Student: The target is a DUF551 domain-containing protein from Eubacteriales: MEKFKETKEDGRWIPVAEGMPQKNCLYLITYENASGRHSDAAFYDPDPGAWFWDEEETQKVQRKILAWRPLPAPYQPEQ

The starting antibody Fv, numbered sequentially along each chain, is: VH: QVQLQESGPGLVKPSQTLSLTCTVSAYSISEDDSLNWIRQHPGKGLEWIGYILYDGDTYYNPSLKSRVTISRDTSKNQFSLKLSSVTAADTAVYYCARLDLKEWSQSWGQGTTLTVSS VL: DIQMTQSPSSLSASVGDRVTITCRASQNIKKFLAWYQQKPGKVPKPLIYSASTLQSGVPSRFSGSGSGTDFTLTISSLQPEDVATYFCHQFLDFEWTFGAGTKLELK

Predicted starting complex, target first:
């Protein structure tokens, strides 16, 4: 029985305090610096539990990530 | 390329605030560069104190966080360390260092000795 | 935080020997590890970045290997000028940590 499957809340930001991503892939992220809050994209690798700017994991994100969310579903044409 | 030089008082009395300055000369400082303070106690290994990012965000060693402030003065191309309430245990050589994780390059200052003594 | 266990704490070797120094991280740090050489009274000198990338100007007898948790610095043929203390350093997380060092001496 999987507790996180009951509903889909597409578009919701997930604060890092509530949980971290489970897959090694690209996510949307929120970070904060002196000029305010910003949106971006970054890769999360659950082992070692770190964020990277690149898929090859050569450029570590050196600032705190506040929240994340999955990428939206890809465009699906009808018909 | 990037050159760093520490300056400070050399001798500080217990309970005072240690204040050190690192002067940076650089061609291009990346917004992702970290400007670090590291220290080395006599006969011991290295201890990271903290870093400041180009935009002012700071990250500190949890064991020192309550006593540490790192700041920068962009008009003077400097960044500084303040360590409050010093004791003899804070006697060390203090280094400043720049690290660029995108280019994996490092520049270290020569170190400045700080002694805490009555 | 990530603990770095460095071994041995000291060793003696002869000129021409192959020398191996190790570091173990308490958790996966991928390749975010550097090696430094420090001679008495001098600032630490970077030798190797990204676990295995040799710093420009460092002799080719130095090499690094490993990823994840187990890392090795190797000197293929020890020279007298290699007498120094060697440190590893992880910088995966925000709290950077160093190994305790390995003092290398000539026999």
């Amino acid at each position: 029985m999987e507790k996180f499957k009951e509903t889909k809340e597409d578009g919701r930001w997930i604060p890092v305090a509530e949980g971290m991503p489970q897959k090694n892939c690209l996510y949307l992220i929120t970070y904060e610096n002196a000029s305010g809050r910003h949106s971006d994209a970054a890769f999360y690798d659950p082992d070692p539990g770190a964020w990277f700017w690149d898929e090859e994991e050569t450029q570590k994100v050196q600032r705190k990530i506040l929240a994340w969310r999955p990428l939206p579903a890809p465009y699906q044409p009808e018909q | 390329q990037v050159q760093l030089q520490e300056s400070g008082p050399g001798l500080v009395k217990p309970s005072q605030t240690l204040s050190l300055t690192c002067t940076v000369s650089a061609y291009s400082i990346s917004e992702d560069d970290s400007l670090n303070w590291i220290r080395q106690h006599p006969g011991k290994g290295l201890e990271w104190i903290g870093y400041i990012l180009y935009d002012g965000d700071t990250y500190y060693n949890p064991s020192l966080k309550s006593r540490v402030t790192i700041s920068r003065d962009t008009s003077k191309n400097q960044f500084s360390l303040k360590l409050s309430s010093v004791t003899a245990a804070d006697t060390a050589v203090y280094y400043c260092a720049r690290l660029d994780l995108k280019e994996w390059s490092q520049s270290w200052g020569q170190g400045t000795t700080l002694t805490v003594s009555s | 935080d990530i603990q770095m266990t460095q071994s041995p704490s000291s060793l003696s070797a002869s000129v021409g020997d192959r020398v191996t120094i190790t570091c173990r991280a308490s958790q996966n740090i991928k390749k975010f590890l550097a090696w430094y050489q420090q001679k008495p009274g001098k600032v630490p000198k970077p030798l190797i970045y990204s676990a295995s990338t040799l710093q420009s100007g460092v002799p080719s007898r130095f090499s690094g290997s490993g990823s994840g948790t187990d890392f090795t610095l190797t000197i293929s043929s020890l020279q007298p000028e290699d007498v120094a203390t060697y440190f590893c350093h992880q910088f995966l997380d925000f709290e950077w940590t160093f190994g305790a060092g390995t003092k290398l001496e000539l026999k």

Tutor: Every structure and binding outcome here is computed rather than measured.

Student: Assuming a variant with VH leucine 101 to aspartate and VL phenylalanine 91 to aspartate were built, would it beat the starting design?

Tutor: Probably not; it is predicted to fall far short. VH Leu101, in CDR-H3, packs against target Lys60 and Gln62, while VL Phe91, in CDR-L3, grazes Lys60. With both hydrophobic side chains turned acidic, no reliable pose emerges, and neither substitution can be singled out.

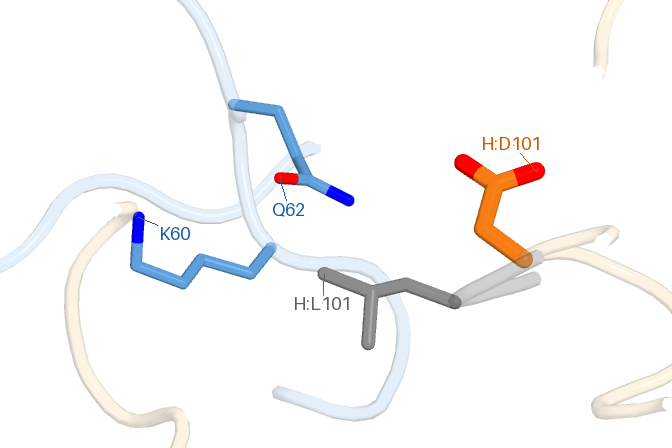
VH leucine 101 to aspartate, overlaid on the earlier pose near target Lys60 and Gln62, with the old side chain gray, the new one orange and target residues blue. Only one of the repeated predictions is pictured each time, with dashes for its possible hydrogen bonds; a bond that most other predictions lack is treated as absent in the text.

Student: Does VH leucine 101 to glutamine reduce binding?

Tutor: No, predicted binding increases, and this becomes the incumbent. Glutamine keeps the packing on target Gln62 but not on Lys60, and VH Lys102 slips off target Gln59. A neutral polar side chain may suit these polar surroundings, though lost contacts hardly explain a gain.

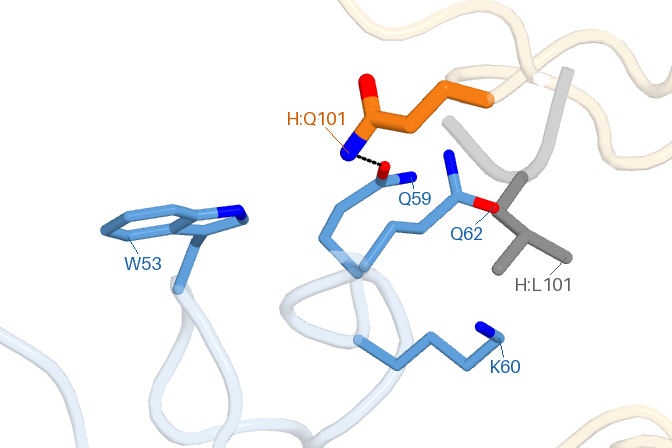
VH leucine 101 to glutamine, with target Trp53, Gln59, Lys60 and Gln62.

Student: Would VL phenylalanine 91 to glutamate hurt the binder's grip?

Tutor: Yes, it is expected to weaken binding greatly. Both residues only brush target Lys60, so the contacts don't explain it. Perhaps the ring supports the surrounding loops in a way an acid cannot, which would also fit the earlier aspartate variant.

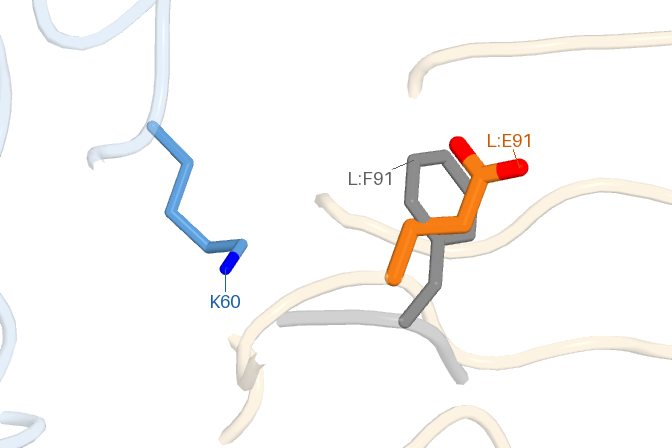
VL phenylalanine 91 to glutamate, beside target Lys60.

Student: Is binding preserved, improved or reduced following VL aspartate 93 to serine?

Tutor: Improved, by prediction, so serine joins the incumbent. This CDR-L3 position makes only glancing contact with target Lys60, before and after. The aspartate forms no salt bridge there, so its charge may cost more than it contributes.

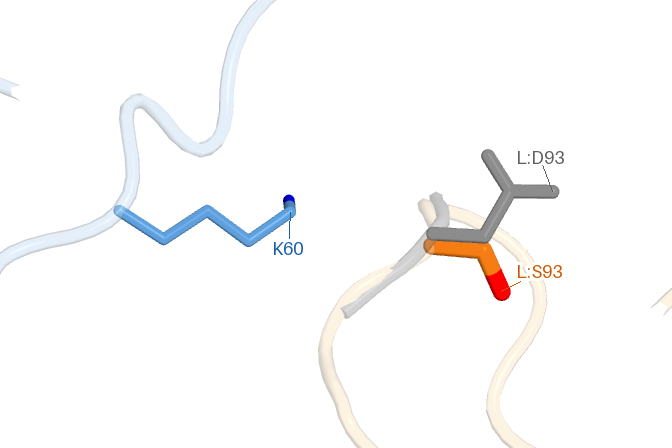
VL aspartate 93 to serine, beside target Lys60.

Student: Would a variant with VH tryptophan 104 to lysine and VL lysine 30 to valine beat the incumbent?

Tutor: Most likely, yes; it is predicted to bind better, and both are kept. VH Trp104 packs on target Thr58, whereas lysine makes no lasting contact. In CDR-L1, Val30 retains the packing on target Pro48 but gives up the lysine's salt bridges to Asp45 and Glu57. VH Tyr51 also stops packing on target Gln62. These losses don't explain the gain, but they suggest those salt bridges are dispensable.

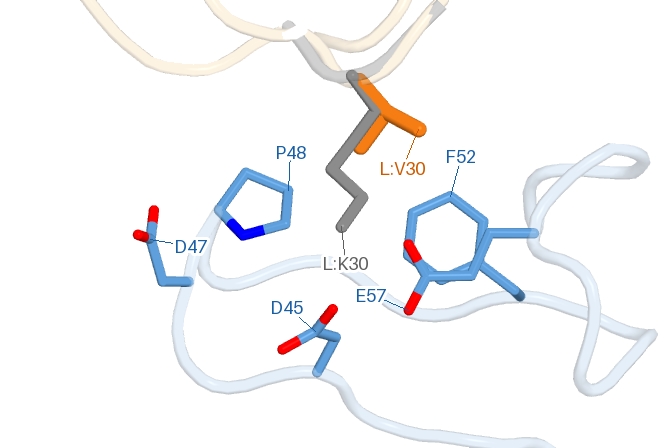
VL lysine 30 to valine, with target Asp45, Asp47, Pro48, Phe52 and Glu57.

Student: Do VH tyrosine 59 to threonine and VL valine 30 to alanine reduce binding?

Tutor: No, predicted binding holds, and the incumbent stays. VH Tyr59, in CDR-H2, packs on target Arg63 and Lys64 and hydrogen-bonds to the Lys64 backbone; threonine merely skims Gln62. VL Ala30 hardly reaches target Pro48. VH Asp57 trades its salt bridge with target Arg63 for packing, while VH Tyr51 and Gln101 gain packing on target Gln62 and Lys60, respectively, which may compensate.

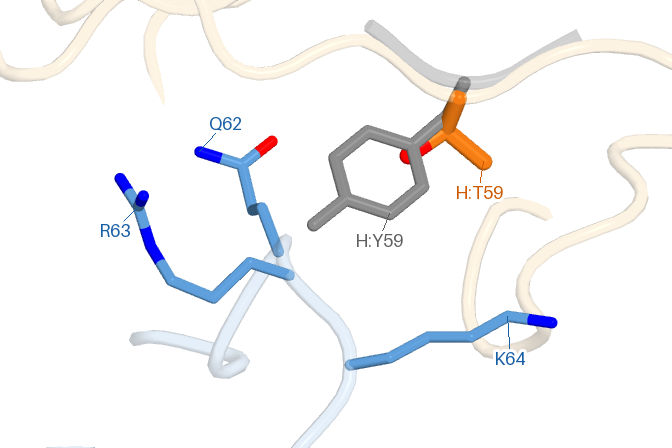
VH tyrosine 59 to threonine, with target Gln62, Arg63 and Lys64.

Student: Would VH aspartate 55 to serine with VL asparagine 28 to phenylalanine hurt the grip?

Tutor: Yes, modelled binding is much weaker. VH Asp55, in CDR-H2, hydrogen-bonds to and packs on target Asn33 and forms a salt bridge with Arg63; serine offers only a hydrogen bond to Arg63. VL Asn28, in CDR-L1, hydrogen-bonds to the side chain and backbone of target Asp47, which a phenyl ring cannot do. Phe28 still packs on target Pro48, but VL Leu92 no longer does. Either polar loss could matter, despite a new salt bridge from VH Asp32 to target Arg63.

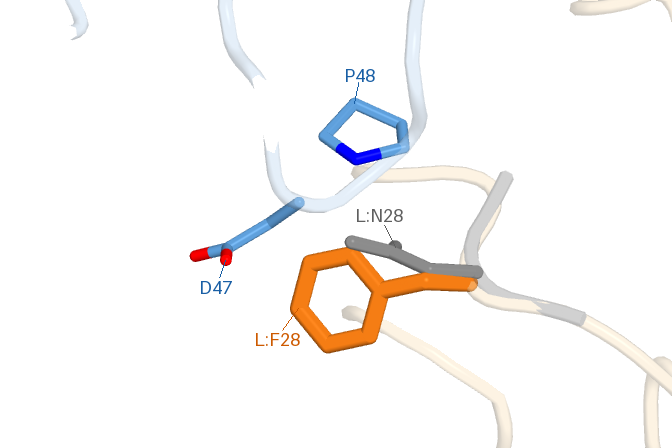
VL asparagine 28 to phenylalanine, with target Asp47 and Pro48.

Student: Is binding preserved, improved or reduced following VH aspartate 32 to glycine?

Tutor: Preserved, in the prediction, so the incumbent stands. This CDR-H1 aspartate hydrogen-bonds to target Gln62 through its own backbone, while glycine makes only faint contact. Neither that bond nor the side chain seems essential.

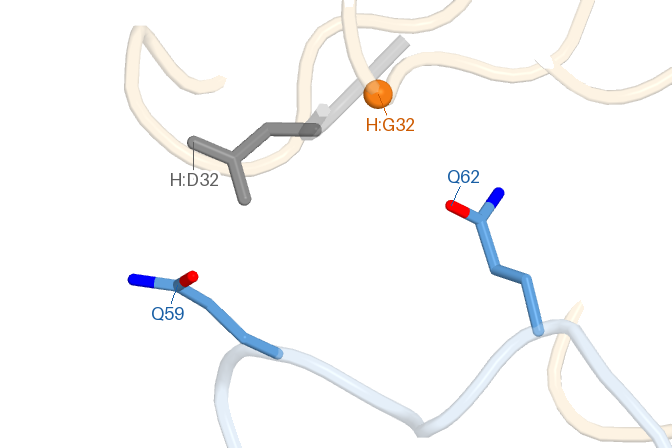
VH aspartate 32 to glycine, with target Gln59 and Gln62.

Student: Suppose a variant combines VH serine 30 to threonine, aspartate 100 to asparagine and serine 105 to glutamate with VL tryptophan 96 to glutamine. Would it beat the incumbent?

Tutor: Most likely, yes; computed binding improves, and all four carry forward. The VH positions, in CDR-H1 and CDR-H3, have no stable target contact before or after. VL position 96, in CDR-L3, stays at the fringe of target Lys60. VH Asp32 and Gln101 lose backbone hydrogen bonds to target Gln62 and Gln59, respectively. The benefit may be indirect, through loop shape, and no one substitution can take the credit.

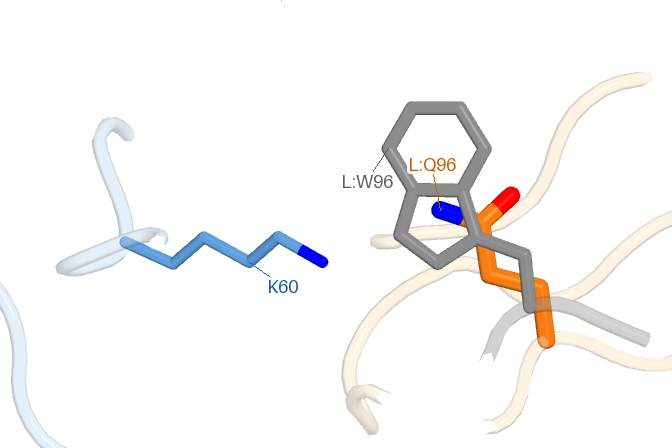
VL tryptophan 96 to glutamine, beside target Lys60.

Student: Does VL phenylalanine 32 to tyrosine reduce binding?

Tutor: No, binding is predicted to hold, and the incumbent is unchanged. Both rings pack from CDR-L1 against target Phe52, Glu57 and Lys60. Tyrosine adds hydrogen bonds to the target backbone from Glu57 through Lys60 but loses packing on Thr58, and VH Asp57 stops packing on target Asn33. The new bonds may only repay the cost of taking the hydroxyl out of water.

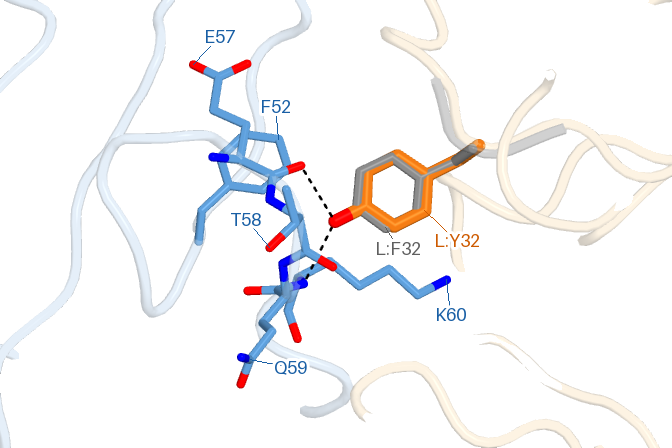
VL phenylalanine 32 to tyrosine, with target Phe52, Glu57, Thr58, Gln59 and Lys60.

Student: Would VL phenylalanine 94 to aspartate hurt the grip?

Tutor: Yes, it is expected to weaken binding. This CDR-L3 ring lies against target Gln62, Arg63 and Lys64. Aspartate loses that packing and just grazes Lys60, although VL Leu92 now packs there. Long basic side chains have hydrocarbon stems, which apparently suit a broad ring better than a short acid.

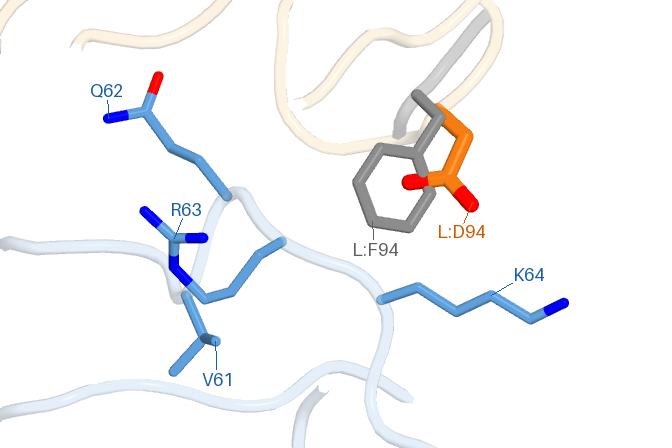
VL phenylalanine 94 to aspartate, with target Val61, Gln62, Arg63 and Lys64.

Student: Is binding preserved, improved or reduced following VH isoleucine 29 to leucine plus VL valine 30 to arginine, leucine 92 to valine and serine 93 to glycine?

Tutor: Greatly reduced, by prediction. VL Leu92, in CDR-L3, packs on target Pro48, Ala50 and Phe52 and hydrogen-bonds through its backbone to Lys60; the shorter valine keeps only Pro48. VL Arg30 adds a salt bridge to target Glu57, and VL Gly93 a backbone bond to Lys60. VH position 29 stays out of contact, while nearby VH Glu31 and Asp33 gain polar contacts with the target's Gln62–Arg63 segment. The lost hydrophobic packing is a plausible cause, but it isn't isolated.

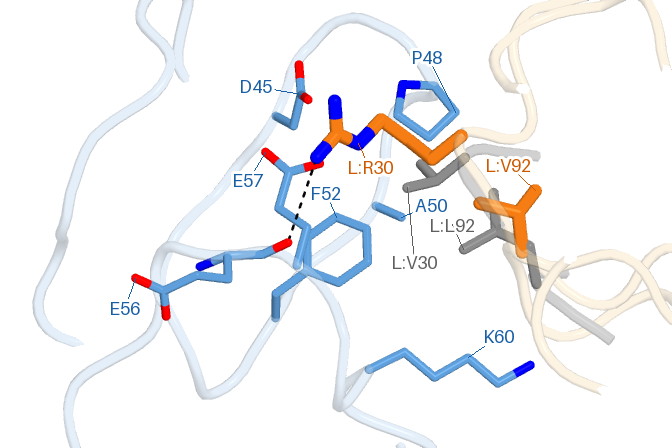
VL leucine 92 to valine and valine 30 to arginine, with target Pro48, Ala50, Phe52, Glu57 and Lys60.

Student: Would VH tyrosine 51 to lysine and aspartate 55 to glycine, with VL asparagine 28 to leucine and leucine 92 to tyrosine, beat the incumbent?

Tutor: Probably not; predicted binding falls far short. VH Lys51 still hydrogen-bonds to target Gln62, but no longer to its backbone. VH Gly55 exchanges the links to target Asn33 and Arg63 for a backbone bond with Ala34. VL Leu28 cannot hydrogen-bond to target Asp47. VL Tyr92 packs on target Ala50 and Lys60 but leaves Pro48 and Phe52, and VL Phe91 loses its backbone bond to target Lys60. Any of these could contribute.

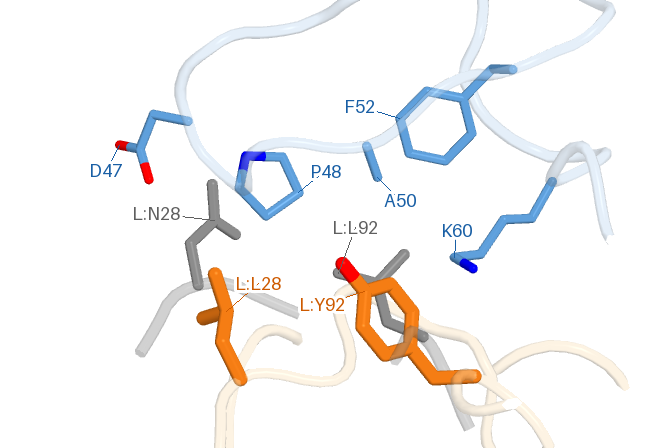
VL leucine 92 to tyrosine and asparagine 28 to leucine, with target Asp47, Pro48, Ala50, Phe52 and Lys60.

Student: Do VH aspartate 55 to asparagine, tyrosine 59 to lysine, glutamine 101 to glutamate and lysine 102 to isoleucine reduce binding?

Tutor: Yes, sharply, in the prediction. VH Glu101 gains a salt bridge to target Lys60 in place of a bond to its backbone, and VH Ile102 packs on target Gln59. But CDR-H2 loosens. VH Asn55 packs on target Asn33 and bonds to the Glu32 backbone without bridging to Arg63, and VH Lys59 loses steady contact. VH Leu53 and Asp57 also lose their interactions with target Arg63, and VH Tyr51 its bond to Gln62. Those losses probably outweigh the CDR-H3 gains.

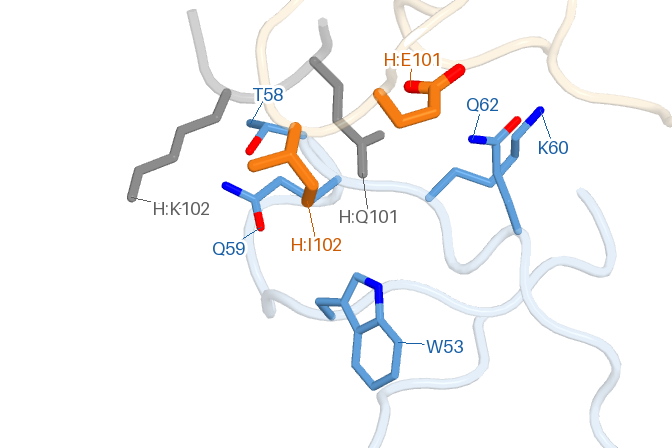
VH glutamine 101 to glutamate and lysine 102 to isoleucine, with target Trp53, Thr58, Gln59, Lys60 and Gln62.

Student: Would VH aspartate 33 to tyrosine, leucine 53 to methionine and aspartate 55 to isoleucine, with VL serine 93 to valine, hurt the grip?

Tutor: Yes, expected binding drops steeply. VH Ile55 keeps only packing on target Asn33, and VH Met53 just brushes Gln62 and Arg63, where leucine packs. VH Tyr33 loses a faint contact with target Gln62, while VL Val93 remains marginal at Lys60. VH Asp32 gains a salt bridge to target Arg63, but VH Tyr51, Asp57 and Tyr59 all lose interactions with Gln62 or Arg63. Again, a disrupted CDR-H2 is a plausible cause.

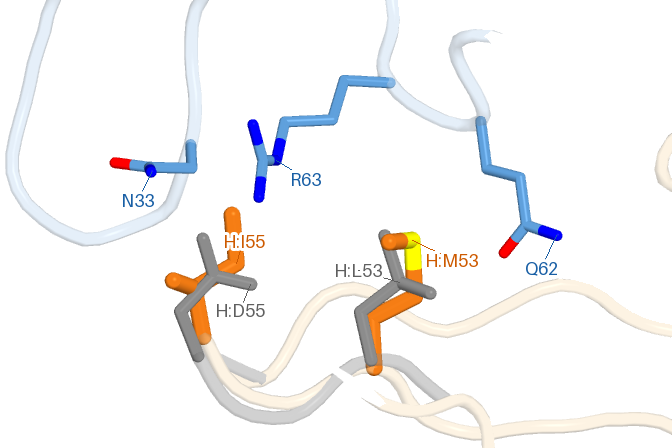
VH aspartate 55 to isoleucine and leucine 53 to methionine, with target Asn33, Gln62 and Arg63.

Student: Which design is best overall?

Tutor: The incumbent, with VH Thr30, Asn100, Gln101, Lys104 and Glu105 and VL Val30, Ser93 and Gln96. It has a confidently modelled interface and is predicted to bind far better than the starting design: VH: QVQLQESGPGLVKPSQTLSLTCTVSAYSITEDDSLNWIRQHPGKGLEWIGYILYDGDTYYNPSLKSRVTISRDTSKNQFSLKLSSVTAADTAVYYCARLNQKEKEQSWGQGTTLTVSS VL: DIQMTQSPSSLSASVGDRVTITCRASQNIVKFLAWYQQKPGKVPKPLIYSASTLQSGVPSRFSGSGSGTDFTLTISSLQPEDVATYFCHQFLSFEQTFGAGTKLELK

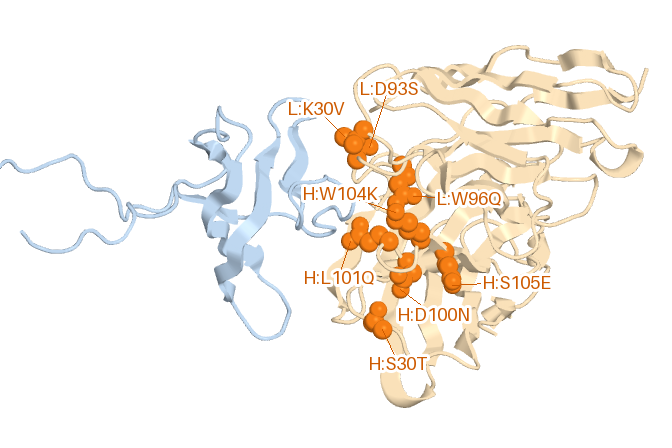
The final complex, with the target pale blue, the binder pale orange and side chains that differ from the start as orange spheres.

Student: What does this target want from a binder?

Tutor: The predictions favor acids at VH 55 and 57 facing target Arg63, with VH Tyr51, Leu53 and Tyr59 along the target's Gln62–Lys64 stretch, though Tyr59 appears replaceable. They favor VL Asn28 for hydrogen bonding to target Asp47, and VL Leu92 for covering Pro48, Ala50 and Phe52. Every variant replacing VH Asp55, VL Asn28 or VL Leu92 fares far worse, though always alongside other substitutions.

Single substitutions give firmer support for phenylalanine at VL 91 and 94, either phenylalanine or tyrosine at VL 32, glutamine at VH 101 and serine at VL 93. Avoid trading the rings at VL 91 and 94 for acids just because target lysines are near, and don't assume that an extra salt bridge or hydrogen bond will improve predicted binding.